The target is nucleoside 2-deoxyribosyltransferase: MKKIYISGKITNNANYKADFEAAELALKIAGFQPVNPAEEHLPDGATWADYMRHDIKLLCDCDAIYMLNGWRESAGAKIEHKLARDLGIEIIYEIKKPVYNTEYRHAQYMKNREEINRKARARYRAKCGIKAIKEAE

The starting design is an 89-residue helical minibinder: SLKEELKELYGVSLEEIEELGVEELKELIEEYFEKAEKYKINSEKVKELKKEISEEYEKIASGEFSEESIKKFFFLLSAFRNIVIIYQQ

Modelled complex:
Amino acid sequence: MKKIYISGKITNNANYKADFEAAELALKIAGFQPVNPAEEHLPDGATWADYMRHDIKLLCDCDAIYMLNGWRESAGAKIEHKLARDLGIEIIYEIKKPVYNTEYRHAQYMKNREEINRKARARYRAKCGIKAIKEAE
Amino acid sequence: SLKEELKELYGVSLEEIEELGVEELKELIEEYFEKAEKYKINSEKVKELKKEISEEYEKIASGEFSEESIKKFFFLLSAFRNIVIIYQQ
Repeated sequence: MKKIYISGKITNNANYKADFEAAELALKIAGFQPVNPAEEHLPDGATWADYMRHDIKLLCDCDAIYMLNGWRESAGAKIEHKLARDLGIEIIYEIKKPVYNTEYRHAQYMKNREEINRKARARYRAKCGIKAIKEAE
Repeated sequence: SLKEELKELYGVSLEEIEELGVEELKELIEEYFEKAEKYKINSEKVKELKKEISEEYEKIASGEFSEESIKKFFFLLSAFRNIVIIYQQ
């Protein structure tokens, strides 16, 4: 089973756990063995360098690396990317290019967005009272 | 705008879901499912994930949603998007 290391931005990314977990689930469903470093716990007092050394050991045991969006904004992910390139570890990217074929559909959607959205919110407000405004419970 | 939010193919946040209407969410789901068909992504686990996404969408469409159900919907969509990207490699 191919082991795939997940790399991406953790600091200044409030959704990093969800992003790494979504990639982990996708890799499992695709038949791979994910390695998710965001789940690693080192002893209290561990430095950034301690985490990097640990993570590099995990990466070196993998057949490939999966680069999440925003990896270029992370010093750690850039180190991992360069190491993967230099060692010949296969590199897979979450996003490579904008999707041009969606632009036409988005333009059509944008022309009608306000009216469609207004009608949908009004229907939900009438059906559910204030719940459509997200006052949970 | 929705165009700006999708042009980079970033994940959908809770705030983005709250700004989107029911029809826009349906179109987003259909786009991902169409890509999966294009790449013949149809394993049993993928079929289960599609079912879960559809179930969470119905909660949103019926007005029976919570912060947790919206987060689950976003998480499942993000995982599905990742599957499509992986198979394109």

The site combines a target helix carrying Ala22, Leu25, Ala26 and Ile29, the strand residues Tyr66 and Ile92, and a loop that includes Glu94 and Tyr100. The binder meets it mainly through its fifth helix. All structures and binding effects here are computed predictions, with no experimental measurements behind them.

What does histidine in place of the binder's Asn82, on that fifth helix, do?

Result: predicted binding is greatly improved, and this design becomes the running best. Asparagine reaches only the target's Tyr66, with a hydrogen bond. As the binder settles slightly differently, histidine keeps that bond and also touches Ala22, Ala23, Ala26 and Glu94. Its ring probably fills space left by the small alanines.

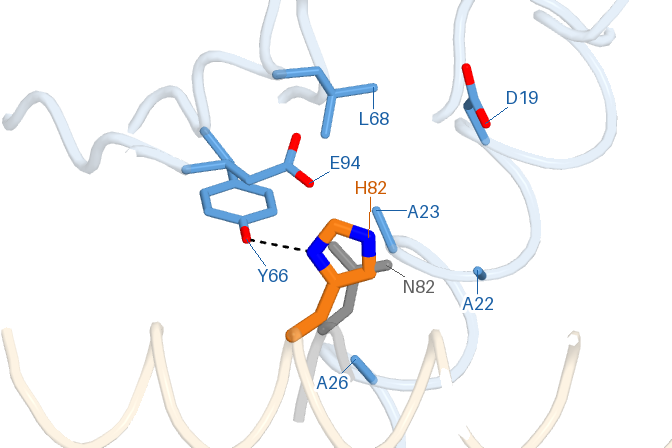
Histidine (orange) in place of the binder's Asn82 (gray), with the target's Ala22, Ala23, Ala26, Tyr66 and Glu94 among the residues in blue. In every panel, a dashed line is a polar contact in that particular model; some don't hold up in repeat predictions, and the text doesn't count them.

What about tryptophan in place of the binder's Glu24, phenylalanine in place of Leu49 and valine in place of Ile83?

Result: the design is predicted to bind better, and all three changes join the running best. Trp24 still lies against the target's Arg105, and Val83 against Ala26 and Ile29, while Phe49 reaches Leu25 as well as Ile29. The binder moves a little, bringing its Leu77 to the target's Tyr100 and its Ile85 to Tyr66. Broader hydrophobic contact may explain the gain, though no single change can take the credit.

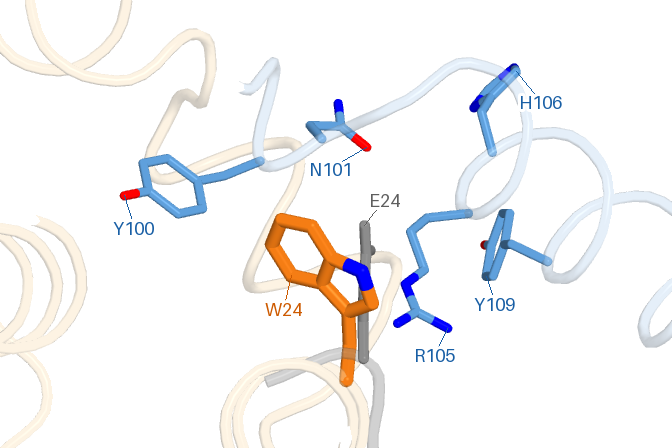
Tryptophan in place of the binder's Glu24, with the target's Tyr100, Arg105 and Tyr109.

How does the binder fare with isoleucine in place of its Tyr10, threonine in place of Phe75 and asparagine in place of Ser78?

Result: it is predicted to bind much worse, so the running best stands. Position 10 loses the target's Tyr100. Phe75 covers Glu21, Ala22 and Leu25 on the target helix, whereas threonine only grazes Ala22, as does Asn78. Losing two aromatic rings is a plausible cause.

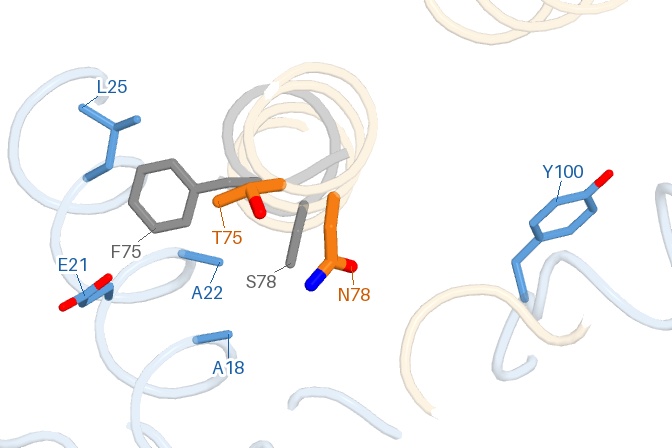
Threonine in place of the binder's Phe75 and asparagine in place of Ser78, with the target's Glu21, Ala22 and Leu25.

What happens with tyrosine in place of the binder's His82?

Result: this is expected to hurt badly, and histidine stays. No reliable binding arrangement emerges, so the new contacts cannot be read. The larger ring may not fit between the target's alanines and Tyr66.

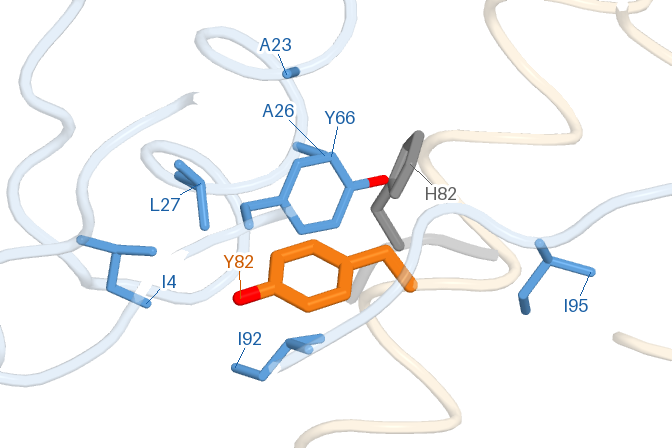
Tyrosine in place of the binder's His82, with the target's Ala23, Ala26 and Tyr66.

And arginine in place of the binder's Ala79?

Result: predicted binding is sharply reduced, and alanine is kept. Its methyl group sits against the target's Ala22 and Leu25. With arginine the binder cannot be placed with confidence, suggesting that this close, nonpolar spot cannot take a long, charged side chain.

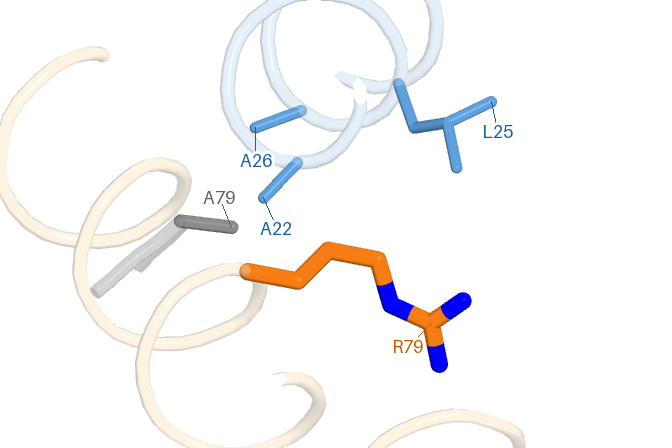
Arginine in place of the binder's Ala79, with the target's Ala22, Leu25 and Ala26.

What follows from lysine in place of the binder's Phe74?

Result: the design is predicted to bind worse and is set aside. Phenylalanine rests against the target's Tyr100, while lysine finds no lasting partner. The binder slips, and although its Trp24 gains the target's Tyr109, its Leu77 leaves Tyr100 and its Arg81 loses a hydrogen bond to the Lys96 backbone. The ring seems to help hold the binder against this loop.

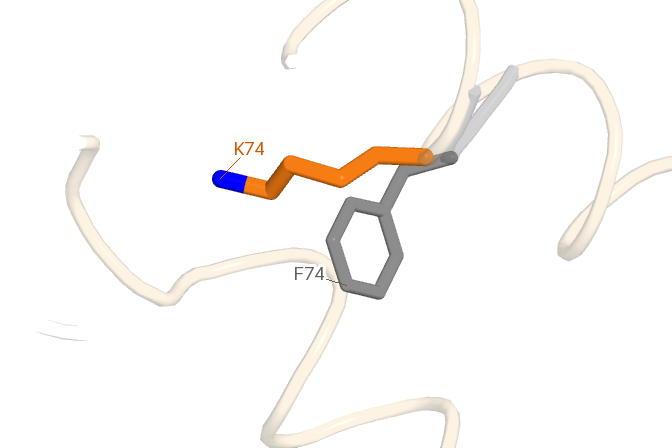
Lysine in place of the binder's Phe74, with the old binder overlaid on the new pose and no target residue near enough to draw.

How about tyrosine in place of the binder's Leu76?

Result: predicted binding is essentially unchanged, and leucine remains. Tyrosine makes fuller contact with the target's Leu25, which leucine only brushes, but the extra contact brings no clear benefit.

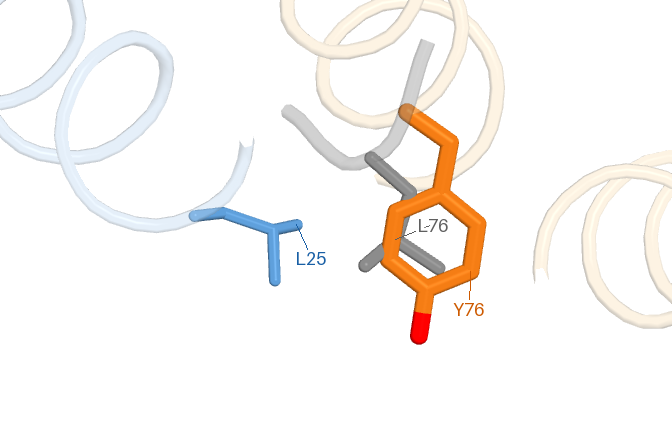
Tyrosine in place of the binder's Leu76, with the target's Leu25.

What comes of tyrosine in place of the binder's Leu9, tryptophan in place of Glu16 and asparagine in place of Leu77?

Result: together they are expected to hurt, and none is kept. Tyr9, on the first helix, trades the target's Ala18 for Ala14 and adds a backbone hydrogen bond with Asn15. Trp16 forms a new bond to the target's His106. However, Asn77 lets go of Tyr100, and the shifted binder loses its contact with Arg105 through Trp24 and its bond to the Lys96 backbone. These losses apparently outweigh the gains.

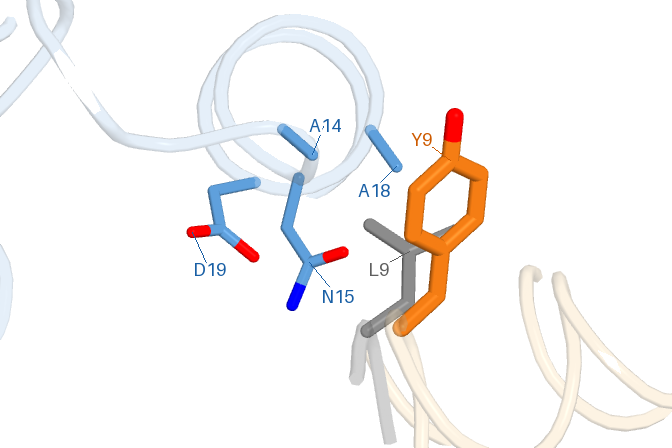
Tyrosine in place of the binder's Leu9, with the target's Ala14, Asn15 and Ala18.

What does valine in place of the binder's His82 do?

Result: the design is predicted to bind far worse and is dropped. Valine's side chain cannot hydrogen-bond to the target's Tyr66. The binder adopts a different orientation, with valine against the target's Leu27, Phe32, Tyr66 and Ile92, away from the alanines that histidine covers.

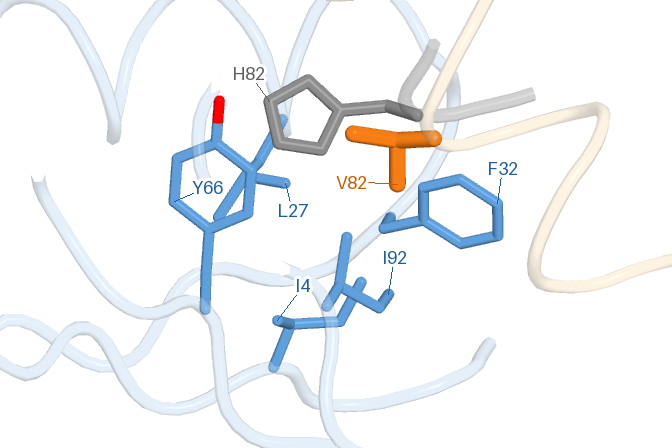
Valine in place of the binder's His82, with the old binder overlaid on the new pose and the target's Leu27, Phe32, Tyr66 and Ile92.

What about histidine in place of the binder's Glu16, phenylalanine in place of Glu19 and leucine in place of Arg81?

Result: predicted binding is greatly reduced, leaving the running best as it is. His16 and Phe19, on the second helix, reach the target's Met110 and Asn117. Leucine, though, replaces none of Arg81's interactions: a salt bridge with Glu94, hydrogen bonds to the Ile95 and Lys96 backbone, and contact with Lys97 and Pro98. The binder also shifts, pulling its Phe74 and Leu77 off the target's Tyr100. Losing arginine is the likeliest cause, though it is not tested alone.

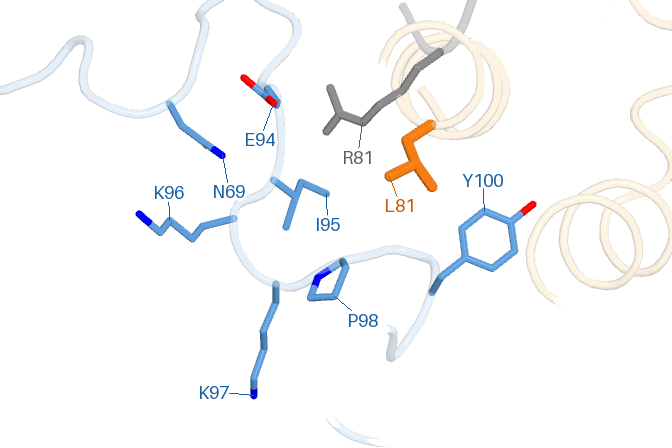
Leucine in place of the binder's Arg81, with the target's loop from Glu94 to Pro98.

What happens with arginine in place of Gln89, the binder's last residue?

Result: the design is predicted to bind about as well, and glutamine stays. Arginine keeps the contact with the target's Ile92, adds Phe32 and forms a salt bridge with Glu90. It also approaches the positively charged Lys2, so attraction and repulsion may cancel.

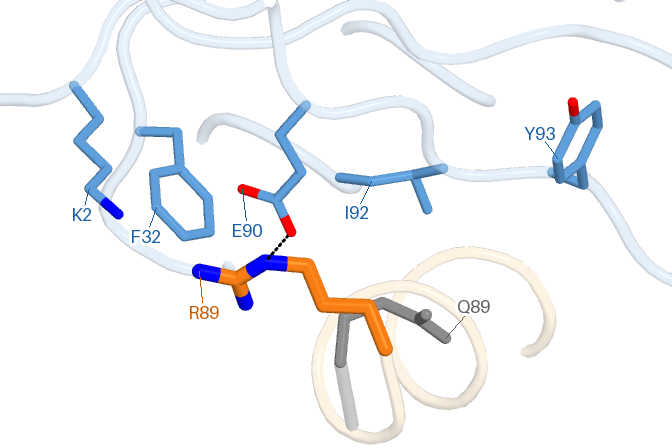
Arginine in place of the binder's Gln89, with the target's Lys2, Phe32, Glu90 and Ile92.

How do lysine in place of the binder's Glu15, aspartate in place of Trp24 and leucine in place of Ile86 fare?

Result: this set is expected to hurt and is not carried forward. Position 15 has no stable target contact either way. Asp24 forms a salt bridge with the target's Arg105, and Leu86 trades Phe32 for Ala30. The binder moves, losing Leu77's contact with the target's Tyr100, Ile85's with Tyr66 and Arg81's bond to the Lys96 backbone. The new charge pair does not appear to compensate.

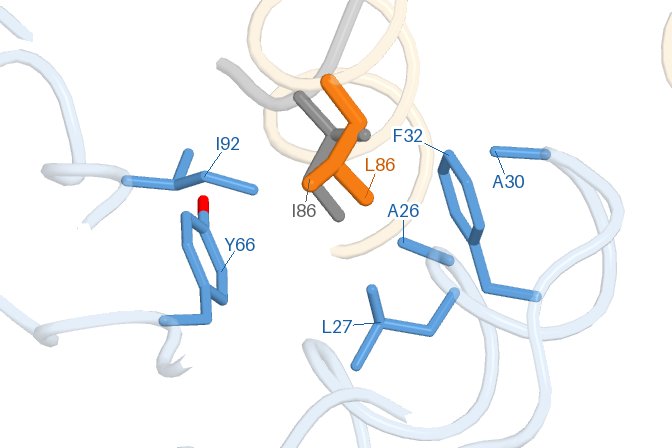
Leucine in place of the binder's Ile86, with the target's Ala26, Leu27, Ala30, Phe32 and Tyr66.

And arginine in place of the binder's Glu19?

Result: predicted binding stays about level, and glutamate is retained. Glutamate skims the target's Tyr109 and arginine skims Glu103, so reversing the charge seems to matter little at this fringe.

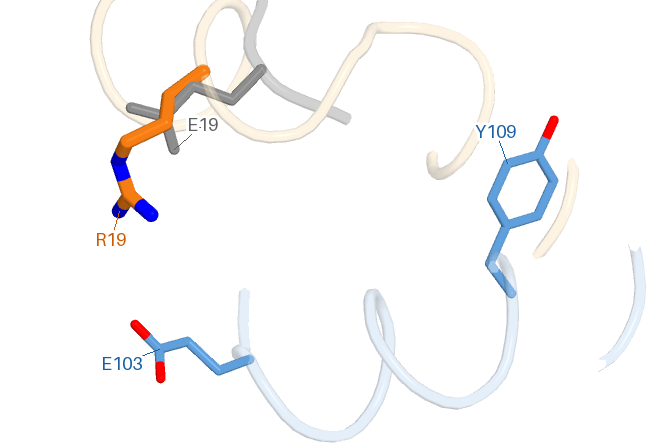
Arginine in place of the binder's Glu19, with the target's Glu103 and Tyr109.

What does the starting residue, asparagine, do in place of the binder's His82?

Result: the design is predicted to bind much worse, so histidine remains. The hydrogen bond to the target's Tyr66 survives, but the ring's close contacts vanish, as does the contact between the binder's Ile85 and Tyr66. The bond alone appears insufficient.

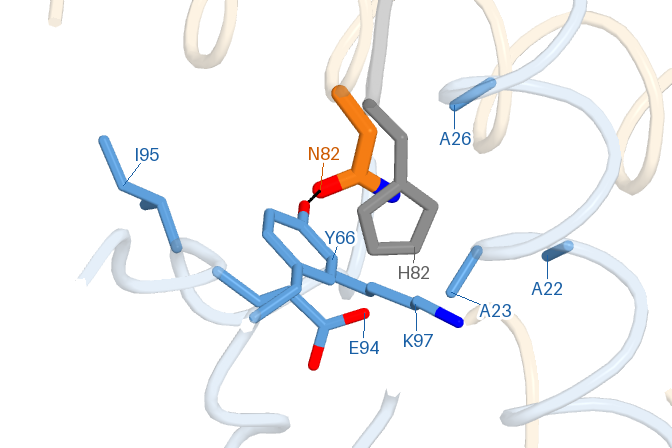
Asparagine in place of the binder's His82, with the target's Ala22, Ala23, Ala26 and Tyr66.

How about glutamate in place of the binder's His82?

Result: it is expected to hurt severely and is not adopted. Glutamate also bonds to the target's Tyr66 and touches Ala26, but it misses Ala22 and Ala23 and sets a negative charge beside Glu94. Poorer filling and repulsion probably both contribute.

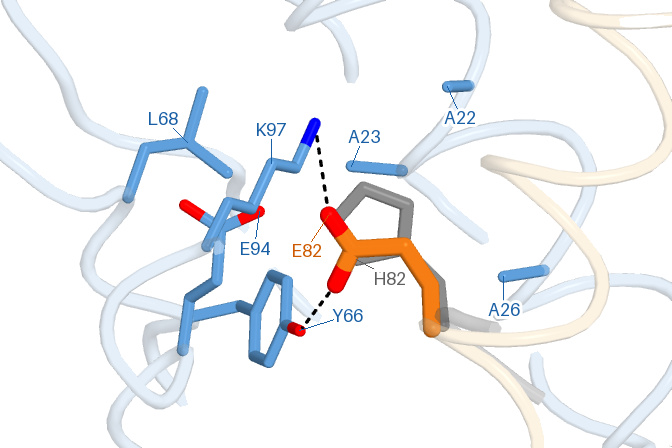
Glutamate in place of the binder's His82, with the target's Ala26, Tyr66 and Glu94.

What follows from isoleucine in place of the binder's Leu76?

Result: predicted binding is greatly reduced, and leucine stays. A faint touch on the target's Leu25 disappears, and the binder's Ile85 leaves Tyr66, which hardly explains so large a drop. Since tyrosine is tolerated here, isoleucine's branching next to the backbone may disturb the helix.

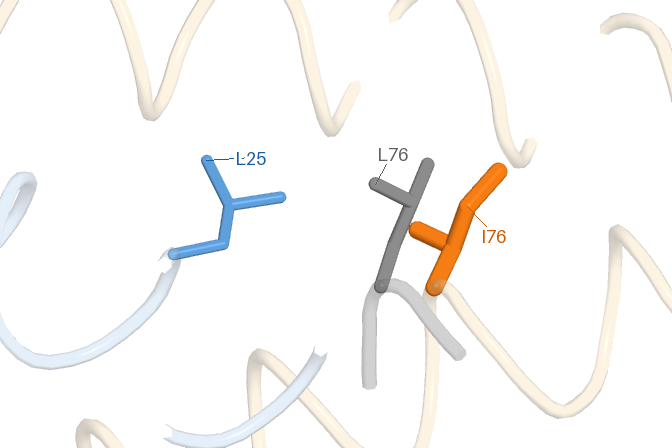
Isoleucine in place of the binder's Leu76, with the target's Leu25.

The best design overall carries Trp24, Phe49, His82 and Val83. It has a confidently modelled interface and is predicted to bind far better than the start: SLKEELKELYGVSLEEIEELGVEWLKELIEEYFEKAEKYKINSEKVKEFKKEISEEYEKIASGEFSEESIKKFFFLLSAFRHVVIIYQQ

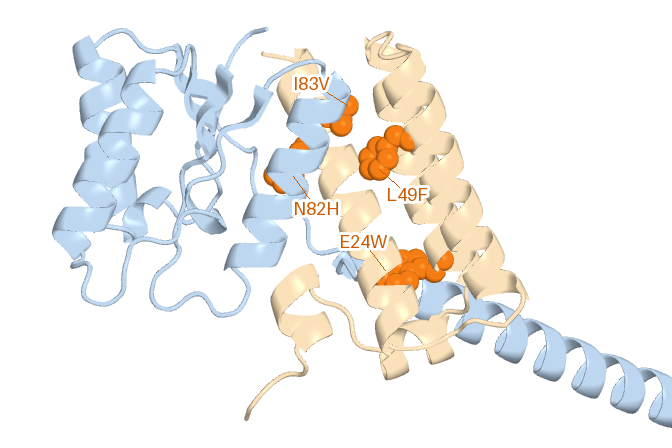
The final complex, with the target in pale blue, the binder in pale orange and the side chains that differ from the start as orange spheres.

For this target, the predictions favor histidine at binder position 82, a compact ring that both covers the target's alanines and hydrogen-bonds to Tyr66. Asparagine, glutamate, valine and tyrosine all fall far short. Along the target helix they favor a small Ala79, flanked by hydrophobic Phe49, Phe75, Val83 and Ile86. On the target's loop, they favor the binder's Arg81 for Glu94 and the nearby backbone, and its Tyr10, Phe74 and Leu77 around Tyr100. Among these supporting positions, only 74 and 79 are tested alone.

The predictions argue against a long, charged side chain at binder position 79, lysine at 74, isoleucine at 76 and negative charge beside the target's Glu94. Binder positions 19 and 89 tolerate arginine without gain, and new contacts at the edges do not appear to repay losses along the fifth helix.